The target is a cupin type 2 domain protein, a member of a family built on a small β-barrel. The site considered here combines glycine-rich strand surface with neighboring loops that carry charged side chains and prolines.

Target sequence: MTKSSPYFIRPETVSGFGFDWGQLTLTVGPEVNGAERFSGGIVDVAPGGGHARHNHPGAEEIILVMSGTGEQMVEDEDGNPVTQQVGAGCTIYVPESRFHSTLNTGDTPMQLFVVYSPAGPEQALRELPDFRLLPPGA

The binder is a nanobody, which starts as: QVQLVESGGGLVQPGGSLRLSCAASRSLSDFFRVGWYRQAPGKERESVASHYQNGYIYYADSVKGRFTISRDNAKNTVYLQMNSLKPEDTAVYYCTTLDWWDLDYSWGQGTQVTVSS

Predicted starting complex, target first:
Amino acid sequence: MTKSSPYFIRPETVSGFGFDWGQLTLTVGPEVNGAERFSGGIVDVAPGGGHARHNHPGAEEIILVMSGTGEQMVEDEDGNPVTQQVGAGCTIYVPESRFHSTLNTGDTPMQLFVVYSPAGPEQALRELPDFRLLPPGA
Amino acid sequence: QVQLVESGGGLVQPGGSLRLSCAASRSLSDFFRVGWYRQAPGKERESVASHYQNGYIYYADSVKGRFTISRDNAKNTVYLQMNSLKPEDTAVYYCTTLDWWDLDYSWGQGTQVTVSS
């Protein structure tokens, strides 16, 4: 077995967080490679699936759309939703604690890369009713 | 607020079929996702099938090809057709809904399904 590298993480070597709508493969973070100040990884969203409106108390988030198309909402300072159709190459900034949602509006999978700062918001996903741990290489 | 009432559970032999129903007190079109979860004795609750507002359907790997989720919006009812039942399908089955804006799940009381010789 090849020893895990703290610098080069292949998604198939780590466990995933599975949901009815898709999955998060956490490739950077304290439990994955020892990163302390942020965590992140690859999100796959099934066509028509998505993550309903939520926030990450005390944390910012970067979302990069790697492929597919979707509808991204981020609430502004007054709590009003700001919604945009997004596709590959789009970067979305979610300010600290701000409510947001992601919906795959396409007919193909949507893939995102996400970063949380500080690390930790992803652990709340383990408490969602449809959470399940996926084995490496799924 | 939504109230969910499941029915259709019971005792069935392996290989048999059951159809679960879940009557909702509000229009199903109000919900981003409706679905079925189950919990077997001593196990964690798991998602079985989900029907999304735009038509996307999820099935757990353990039930694919055997179970079919459907909905009748006119009756505000969600169904789970369970075929080729196995002893490992024995569980309490719960109907659920998820509102896009609240991030809160609503749950029915559950209906027992027992698959045994």

Residues are numbered sequentially along each chain, not by an antibody scheme. All structures and outcomes here are computed predictions, and none has been tested by experiment. In each round a script makes substitutions in the incumbent, the best design so far.

## Round 1: Asn54Leu/Tyr58Gln

Both positions lie in CDR2. Asn54 rests against target Gly48, while Tyr58 contacts target Asp20 and hydrogen-bonds to target Arg132. The variant ranks far worse than the starting design. It has no reliable pose, so the two effects cannot be separated.

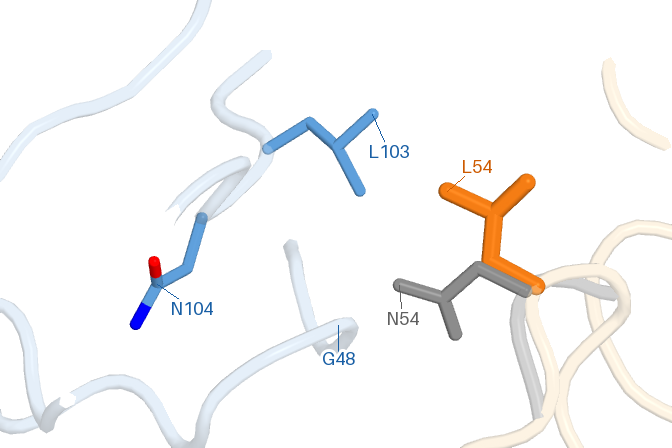
Asn54Leu, overlaid on the earlier pose, with the old side chain gray, the new one orange, and target Gly48, Leu103 and Asn104 blue. Here and below, any dashes link polar atoms that lie close in one sampled model; the text follows the consensus of the predictions, so the two can differ.

## Round 2: Tyr58Leu/Leu98Gln

Tyr58 changes again, now with CDR3 Leu98, which only grazes target Ala52. Predicted affinity decreases sharply, and the binder's placement is uncertain. Leucine cannot reproduce the tyrosine's hydrogen bond or flat ring, which may contribute.

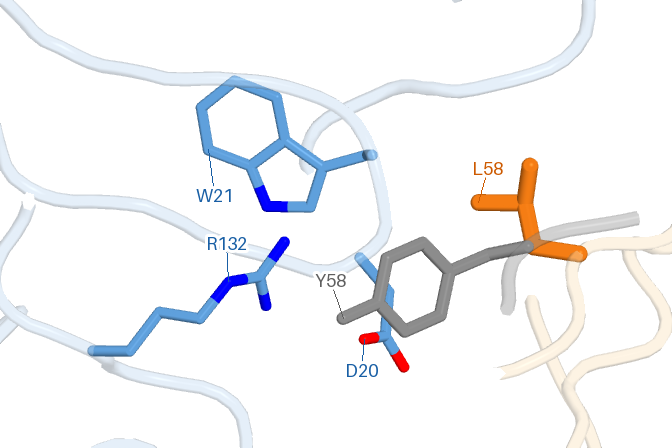
Tyr58Leu beside target Asp20, Trp21 and Arg132.

## Round 3: Gln53Arg/Leu98Gln

Leu98Gln, at the edge of target Ala52, is paired with a change at CDR2 Gln53, which has no persistent target contact. The design ranks higher and becomes the incumbent. The new arginine finds no steady partner and Gln98 still only brushes the alanine, so the contacts do not explain the gain. The result does point to Tyr58Leu as the likelier problem in round 2.

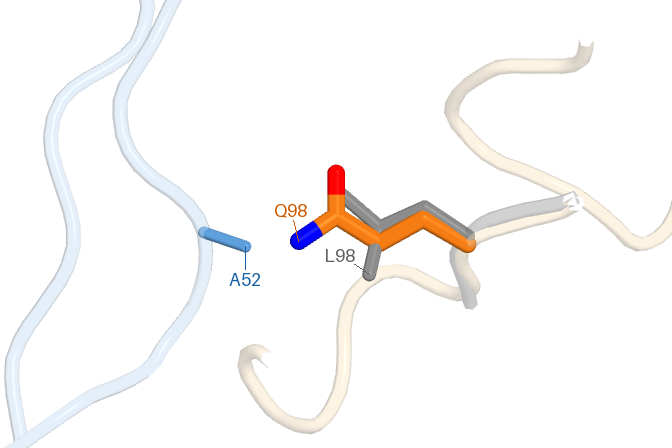
Leu98Gln beside target Ala52.

## Round 4: Asn54Gly/Asp102Thr

In the incumbent, Asn54 hydrogen-bonds to the backbone of target Gly48, and CDR3 Asp102 lightly touches target Ala52 and Arg53. The modelled interaction gets much weaker. No dependable pose emerges to show whether one substitution or the combination is responsible.

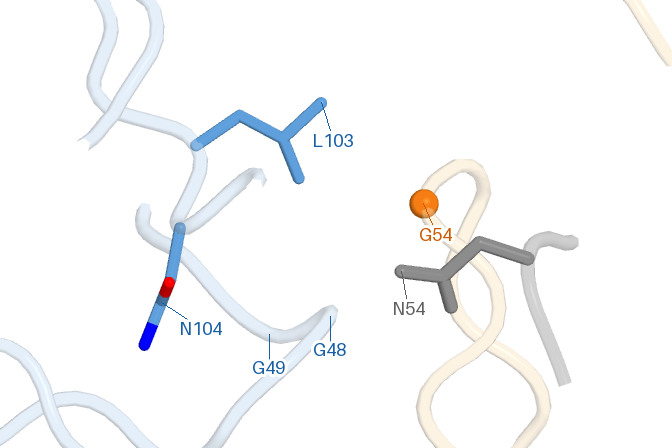
Asn54Gly near target Gly48, Gly49, Leu103 and Asn104.

## Round 5: Ser50Leu/Tyr56Thr

Both CDR2 residues hydrogen-bond to target Asp20, Tyr56 through that residue's backbone. The tyrosine also lies against target Ala46 and Gly48. The pair is computed to be strongly unfavorable, with no clear binding mode. Plausibly, threonine cannot span the same distance, and leucine crowds a charged group.

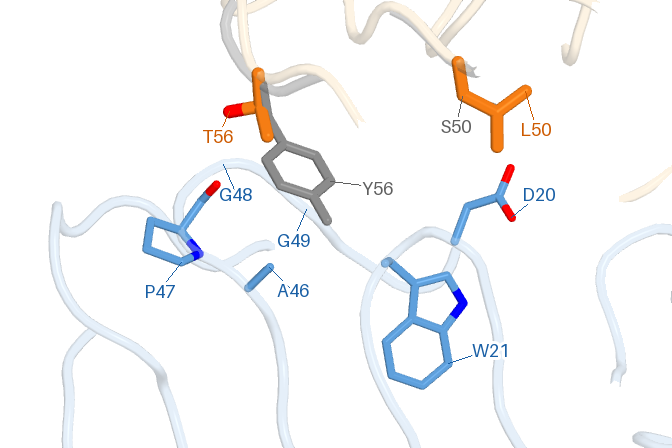
Ser50Leu/Tyr56Thr, overlaid on the earlier pose, near target Asp20, Trp21, Ala46 and Gly48.

## Round 6: Ser50Thr/Tyr52Leu

Ser50 bonds to target Asp20, and its CDR2 neighbor Tyr52 sits against target Asp20 and Trp21. The variant ranks lower. Thr50 keeps the hydrogen bond, but Leu52 contacts target Gly48 instead. Although Trp100 gains contact with target Gly50, Tyr56 loses its bond to target Asp20 and its contact with target Gly48. The ring at 52 may help seat Tyr56.

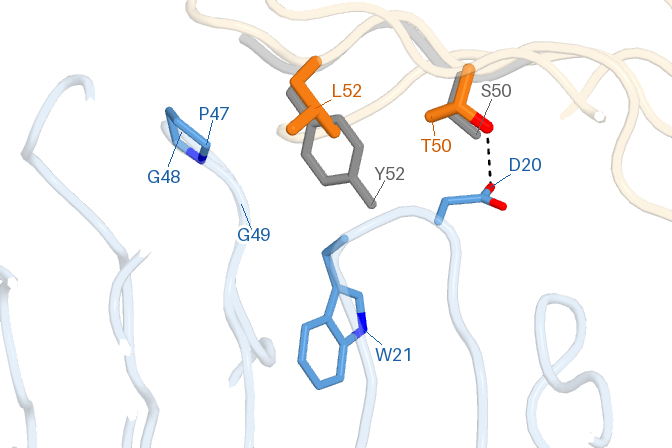
Ser50Thr/Tyr52Leu with target Asp20, Trp21 and Gly48.

## Round 7: Phe32Gln/Tyr56Gln

CDR1 Phe32 covers target Gly50 and Leu103, while Tyr56 spans target Asp20, Ala46 and Gly48. Predicted affinity decreases greatly, and no pose can be trusted. Glycines leave the target's backbone exposed, and flat rings probably cover it better than flexible amides do.

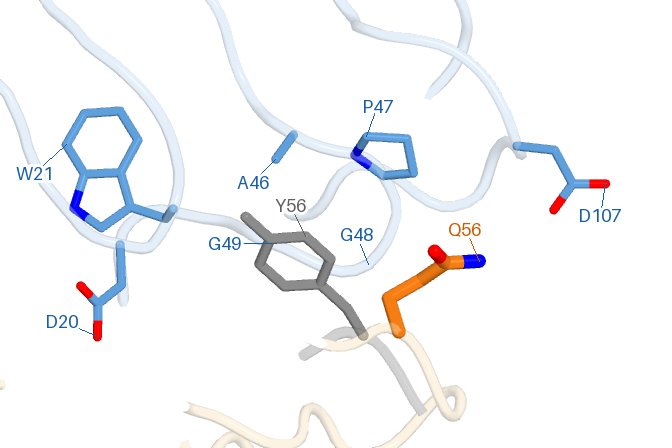
Tyr56Gln near target Asp20, Trp21, Ala46 and Gly48.

## Round 8: Ser50Thr/Trp100Leu

Ser50, a partner of target Asp20, changes along with CDR3 Trp100, which contacts target Ala52 and Ser101 and shares a backbone hydrogen bond with target Arg53. The design ranks far lower and has no settled pose. Threonine keeps its bond in round 6, which casts some suspicion on Leu100, but neither substitution is tested alone.

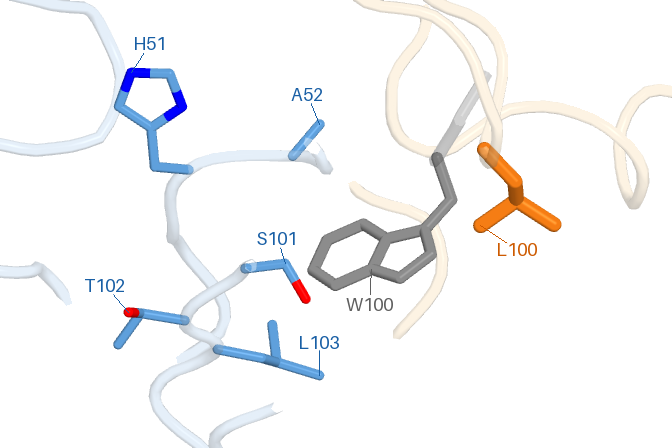
Trp100Leu near target His51, Ala52 and Ser101.

## Round 9: Trp100Gln/Leu103Gly

Trp100 lies against target Ala52 and Ser101. Further along CDR3, the binder's Leu103 touches target His51, Ala52, His54 and Leu128. The modelled interaction gets much stronger, and both substitutions are carried forward.

Gln100 has no lasting target contact, Gly103 only skims target Ala52 and Arg53, and Trp101 leaves target Arg53. Meanwhile Tyr56 gains packing against target Asp20, and Gln98 against target Ala52. Removing bulk from CDR3 may let the rest of the binder seat better, though the credit belongs to the pair.

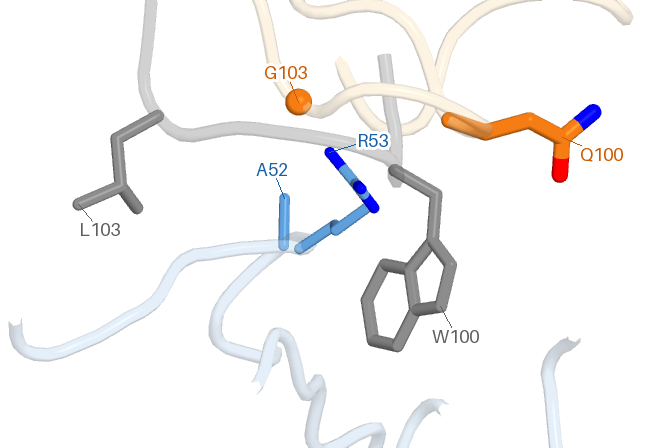
Trp100Gln/Leu103Gly, with the old binder overlaid on the new pose, beside target Ala52 and Arg53.

## Round 10: Phe32Ser/Gly103Trp

Phe32 now covers target Gly50, His51, Ala52 and Leu103, whereas Gly103 hardly reaches the target. The substitutions are computed to be highly unfavorable, leaving the pose unresolved. Serine probably uncovers a broad patch, and tryptophan may crowd CDR3 again.

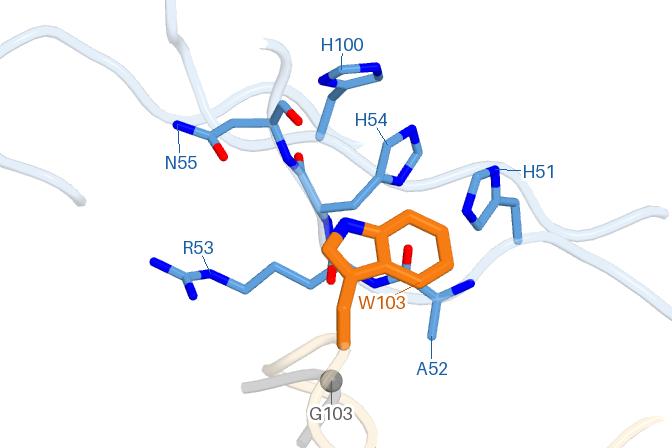
Gly103Trp, overlaid on the earlier pose, near target Ala52, Arg53 and His54.

## Round 11: Tyr56Ile/Tyr105Leu

Tyr56 bonds to the backbone of target Asp20 and also touches target Trp21, Ala46, Gly48 and Gly49. CDR3 Tyr105 rests on target Pro129. This variant ranks far worse and cannot be placed reliably. Hydrophobicity alone seems insufficient at one or both positions.

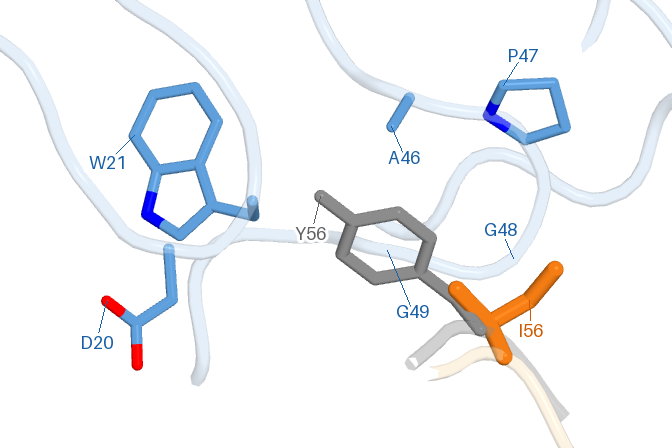
Tyr56Ile, overlaid on the earlier pose, among target Asp20, Trp21, Ala46 and Gly48.

## Round 12: Ser50Ile/Tyr52Trp

Ser50 bonds to target Asp20. Tyr52 contacts target Asp20, Trp21 and Gly49, and bonds to that tryptophan's backbone. Predicted affinity decreases steeply, with no credible pose. Both replacements are larger and lack a hydroxyl, so they may overfill a tight, polar space.

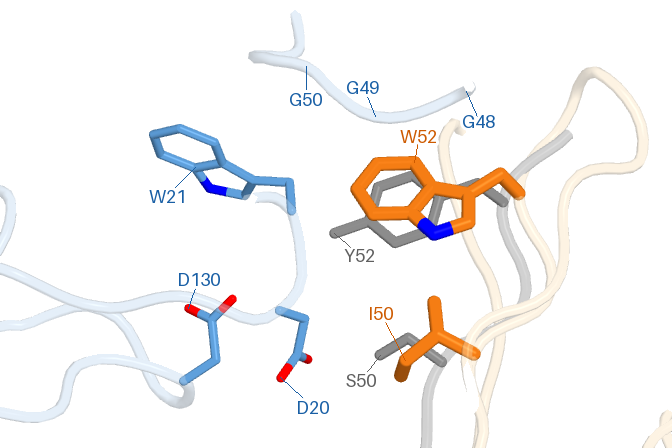
Ser50Ile/Tyr52Trp near target Asp20, Trp21 and Gly49.

## Round 13: Ser50Tyr/Tyr58Arg

Both original residues touch target Asp20, and Tyr58 also bonds to target Arg132. The design ranks much lower, and its geometry is uncertain. Tyrosine may be too large for position 50, and arginine at 58 could be repelled by target Arg132 despite the nearby aspartate.

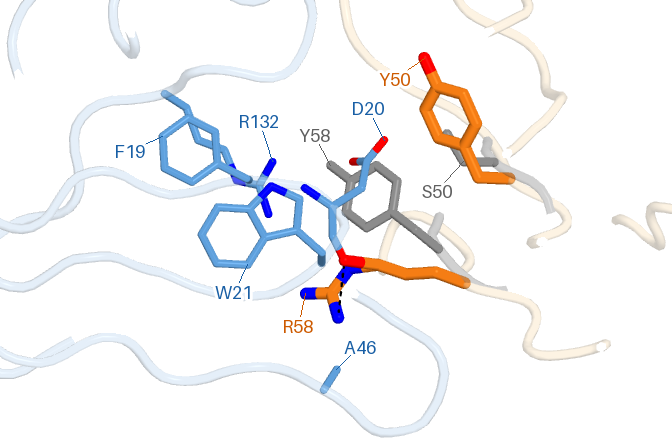
Ser50Tyr/Tyr58Arg with target Asp20, Trp21 and Arg132.

## Round 14: Tyr58Met/Asp102His

Tyr58 lies against target Asp20 and Arg132, while Asp102 just reaches target Arg53. The modelled interaction gets far weaker, and no convincing pose remains. The earlier replacements of Tyr58 suggest that its ring is missed, although the lost charge at 102 could also matter.

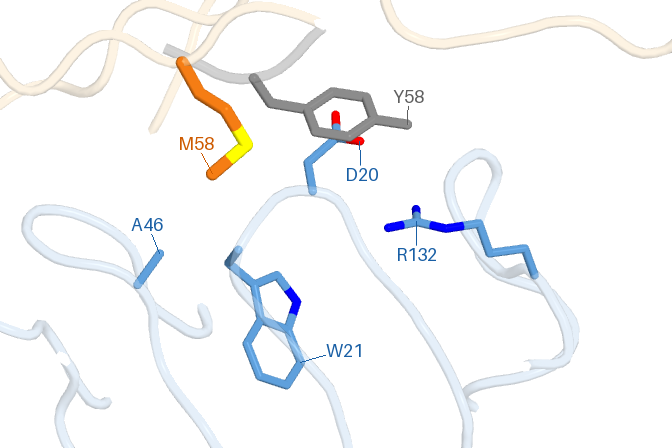
Tyr58Met near target Asp20, Trp21, Ala46 and Arg132.

## Round 15: Ser50Gly/Asn54Gly

Ser50 hydrogen-bonds to target Asp20, and Asn54 touches target Gly48 and Leu103. Predicted affinity increases, making this the incumbent.

Gly50 makes no steady contact, but Gly54 and Tyr56 both form backbone-to-backbone hydrogen bonds with target Gly48, and the binder's Arg53 meets target Leu103. Arg33 loses a salt bridge to target Asp130, and Tyr56 its packing against target Asp20. The glycines may let CDR2 align with the target's strand. Since Asn54Gly also appears in round 4, its effect may depend on the surrounding sequence, or Asp102Thr may account for that loss.

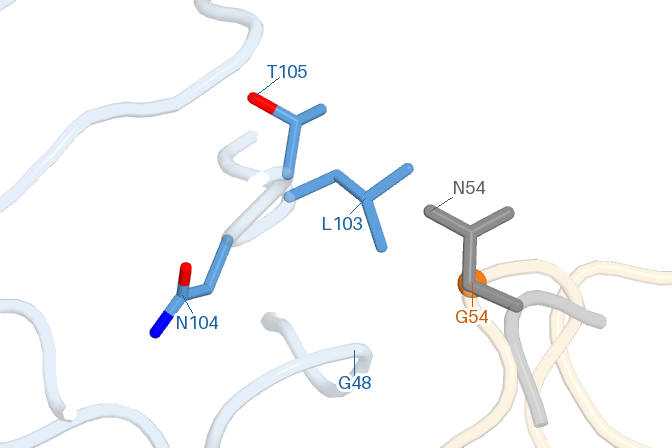
Asn54Gly beside target Gly48, Leu103, Asn104 and Thr105.

## Round 16: Gly103Trp/Tyr105Ile

Gly103 grazes target Ala52 and Arg53, and Tyr105 lies on target Pro129. The pair is computed to be very unfavorable. Ile105 keeps the proline contact, Trp103 reaches target Phe99 and Trp101 reaches target Pro81, but Tyr56 loses target Trp21. The added CDR3 contacts may come at the expense of CDR2's fit.

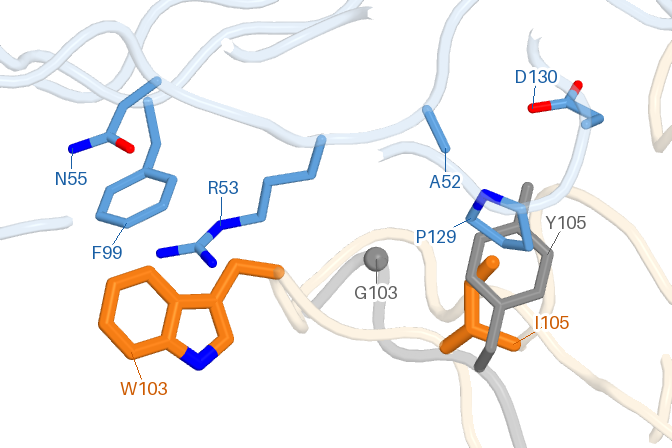
Gly103Trp/Tyr105Ile with target Ala52, Arg53, Phe99 and Pro129.

## Round 17: Tyr58Ser/Tyr105Asp

Tyr58 contacts target Asp20, and Tyr105 contacts target Pro129. The variant ranks far worse, without a well-defined pose. Short polar side chains probably cannot replace the rings' packing, and Asp105 may be repelled by target Asp130.

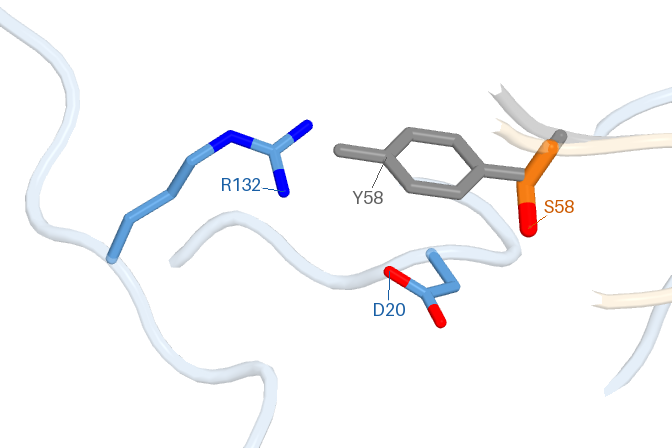
Tyr58Ser beside target Asp20 and Arg132.

## Round 18: Asp102Pro/Gly103Leu

Both CDR3 residues lightly touch target Arg53, and Gly103 also brushes target Ala52. The modelled interaction gets weaker. Pro102 stays marginal, while the binder's Leu103 and Trp101 settle against target Arg53 and Tyr56 again loses target Trp21. As in round 16, bulk at 103 may shift the binder, though proline could also constrain the loop.

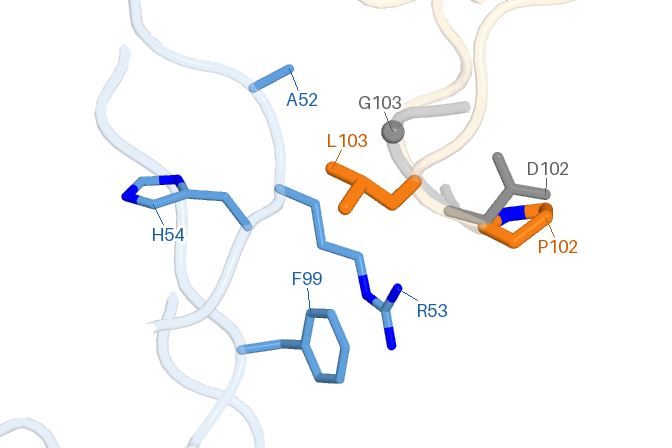
Asp102Pro/Gly103Leu near target Ala52, Arg53, His54 and Phe99.

## What the predictions favor

The best design is that of round 15, which ranks far higher than the start and has a confidently predicted interface. It carries Ser50Gly/Gln53Arg/Asn54Gly/Leu98Gln/Trp100Gln/Leu103Gly.

Final sequence: QVQLVESGGGLVQPGGSLRLSCAASRSLSDFFRVGWYRQAPGKERESVAGHYRGGYIYYADSVKGRFTISRDNAKNTVYLQMNSLKPEDTAVYYCTTQDQWDGDYSWGQGTQVTVSS

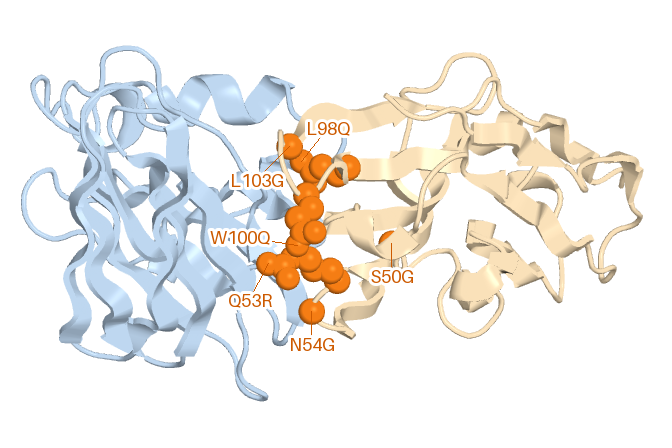
The final complex, with the target pale blue, the binder pale orange, and side chains that differ from the start as orange spheres.

The predictions favor an aromatic binding face. Phe32 covers target Gly50 to Ala52 and target Leu103, Tyr52 and Tyr56 lie against target Trp21 and the glycine-rich strand, Tyr58 meets target Asp20, and Tyr105 rests on target Pro129. Every variant replacing one of these rings ranks lower, though always with a second substitution present.

Polar contacts surround the rings. Arg33 forms a salt bridge and Ser47 a hydrogen bond with target Asp20, while Tyr37 bonds to the backbone of target Asp130 and joins Trp107 on target Pro129. These framework and CDR1 positions are never varied, so their value is inferred from the structure. In the final model, the binder's Arg53 also pairs with target Glu71, and Gln98 lies against target Ala52.

Elsewhere the predictions favor room for a close approach: glycines together at 50 and 54, with CDR2 bonding to the backbone of target Gly48, and glutamine at 100 together with glycine at 103. They argue against large side chains at 50 or 103, against giving up the rings of the binding face, and against adding CDR3 contacts that disturb Tyr56.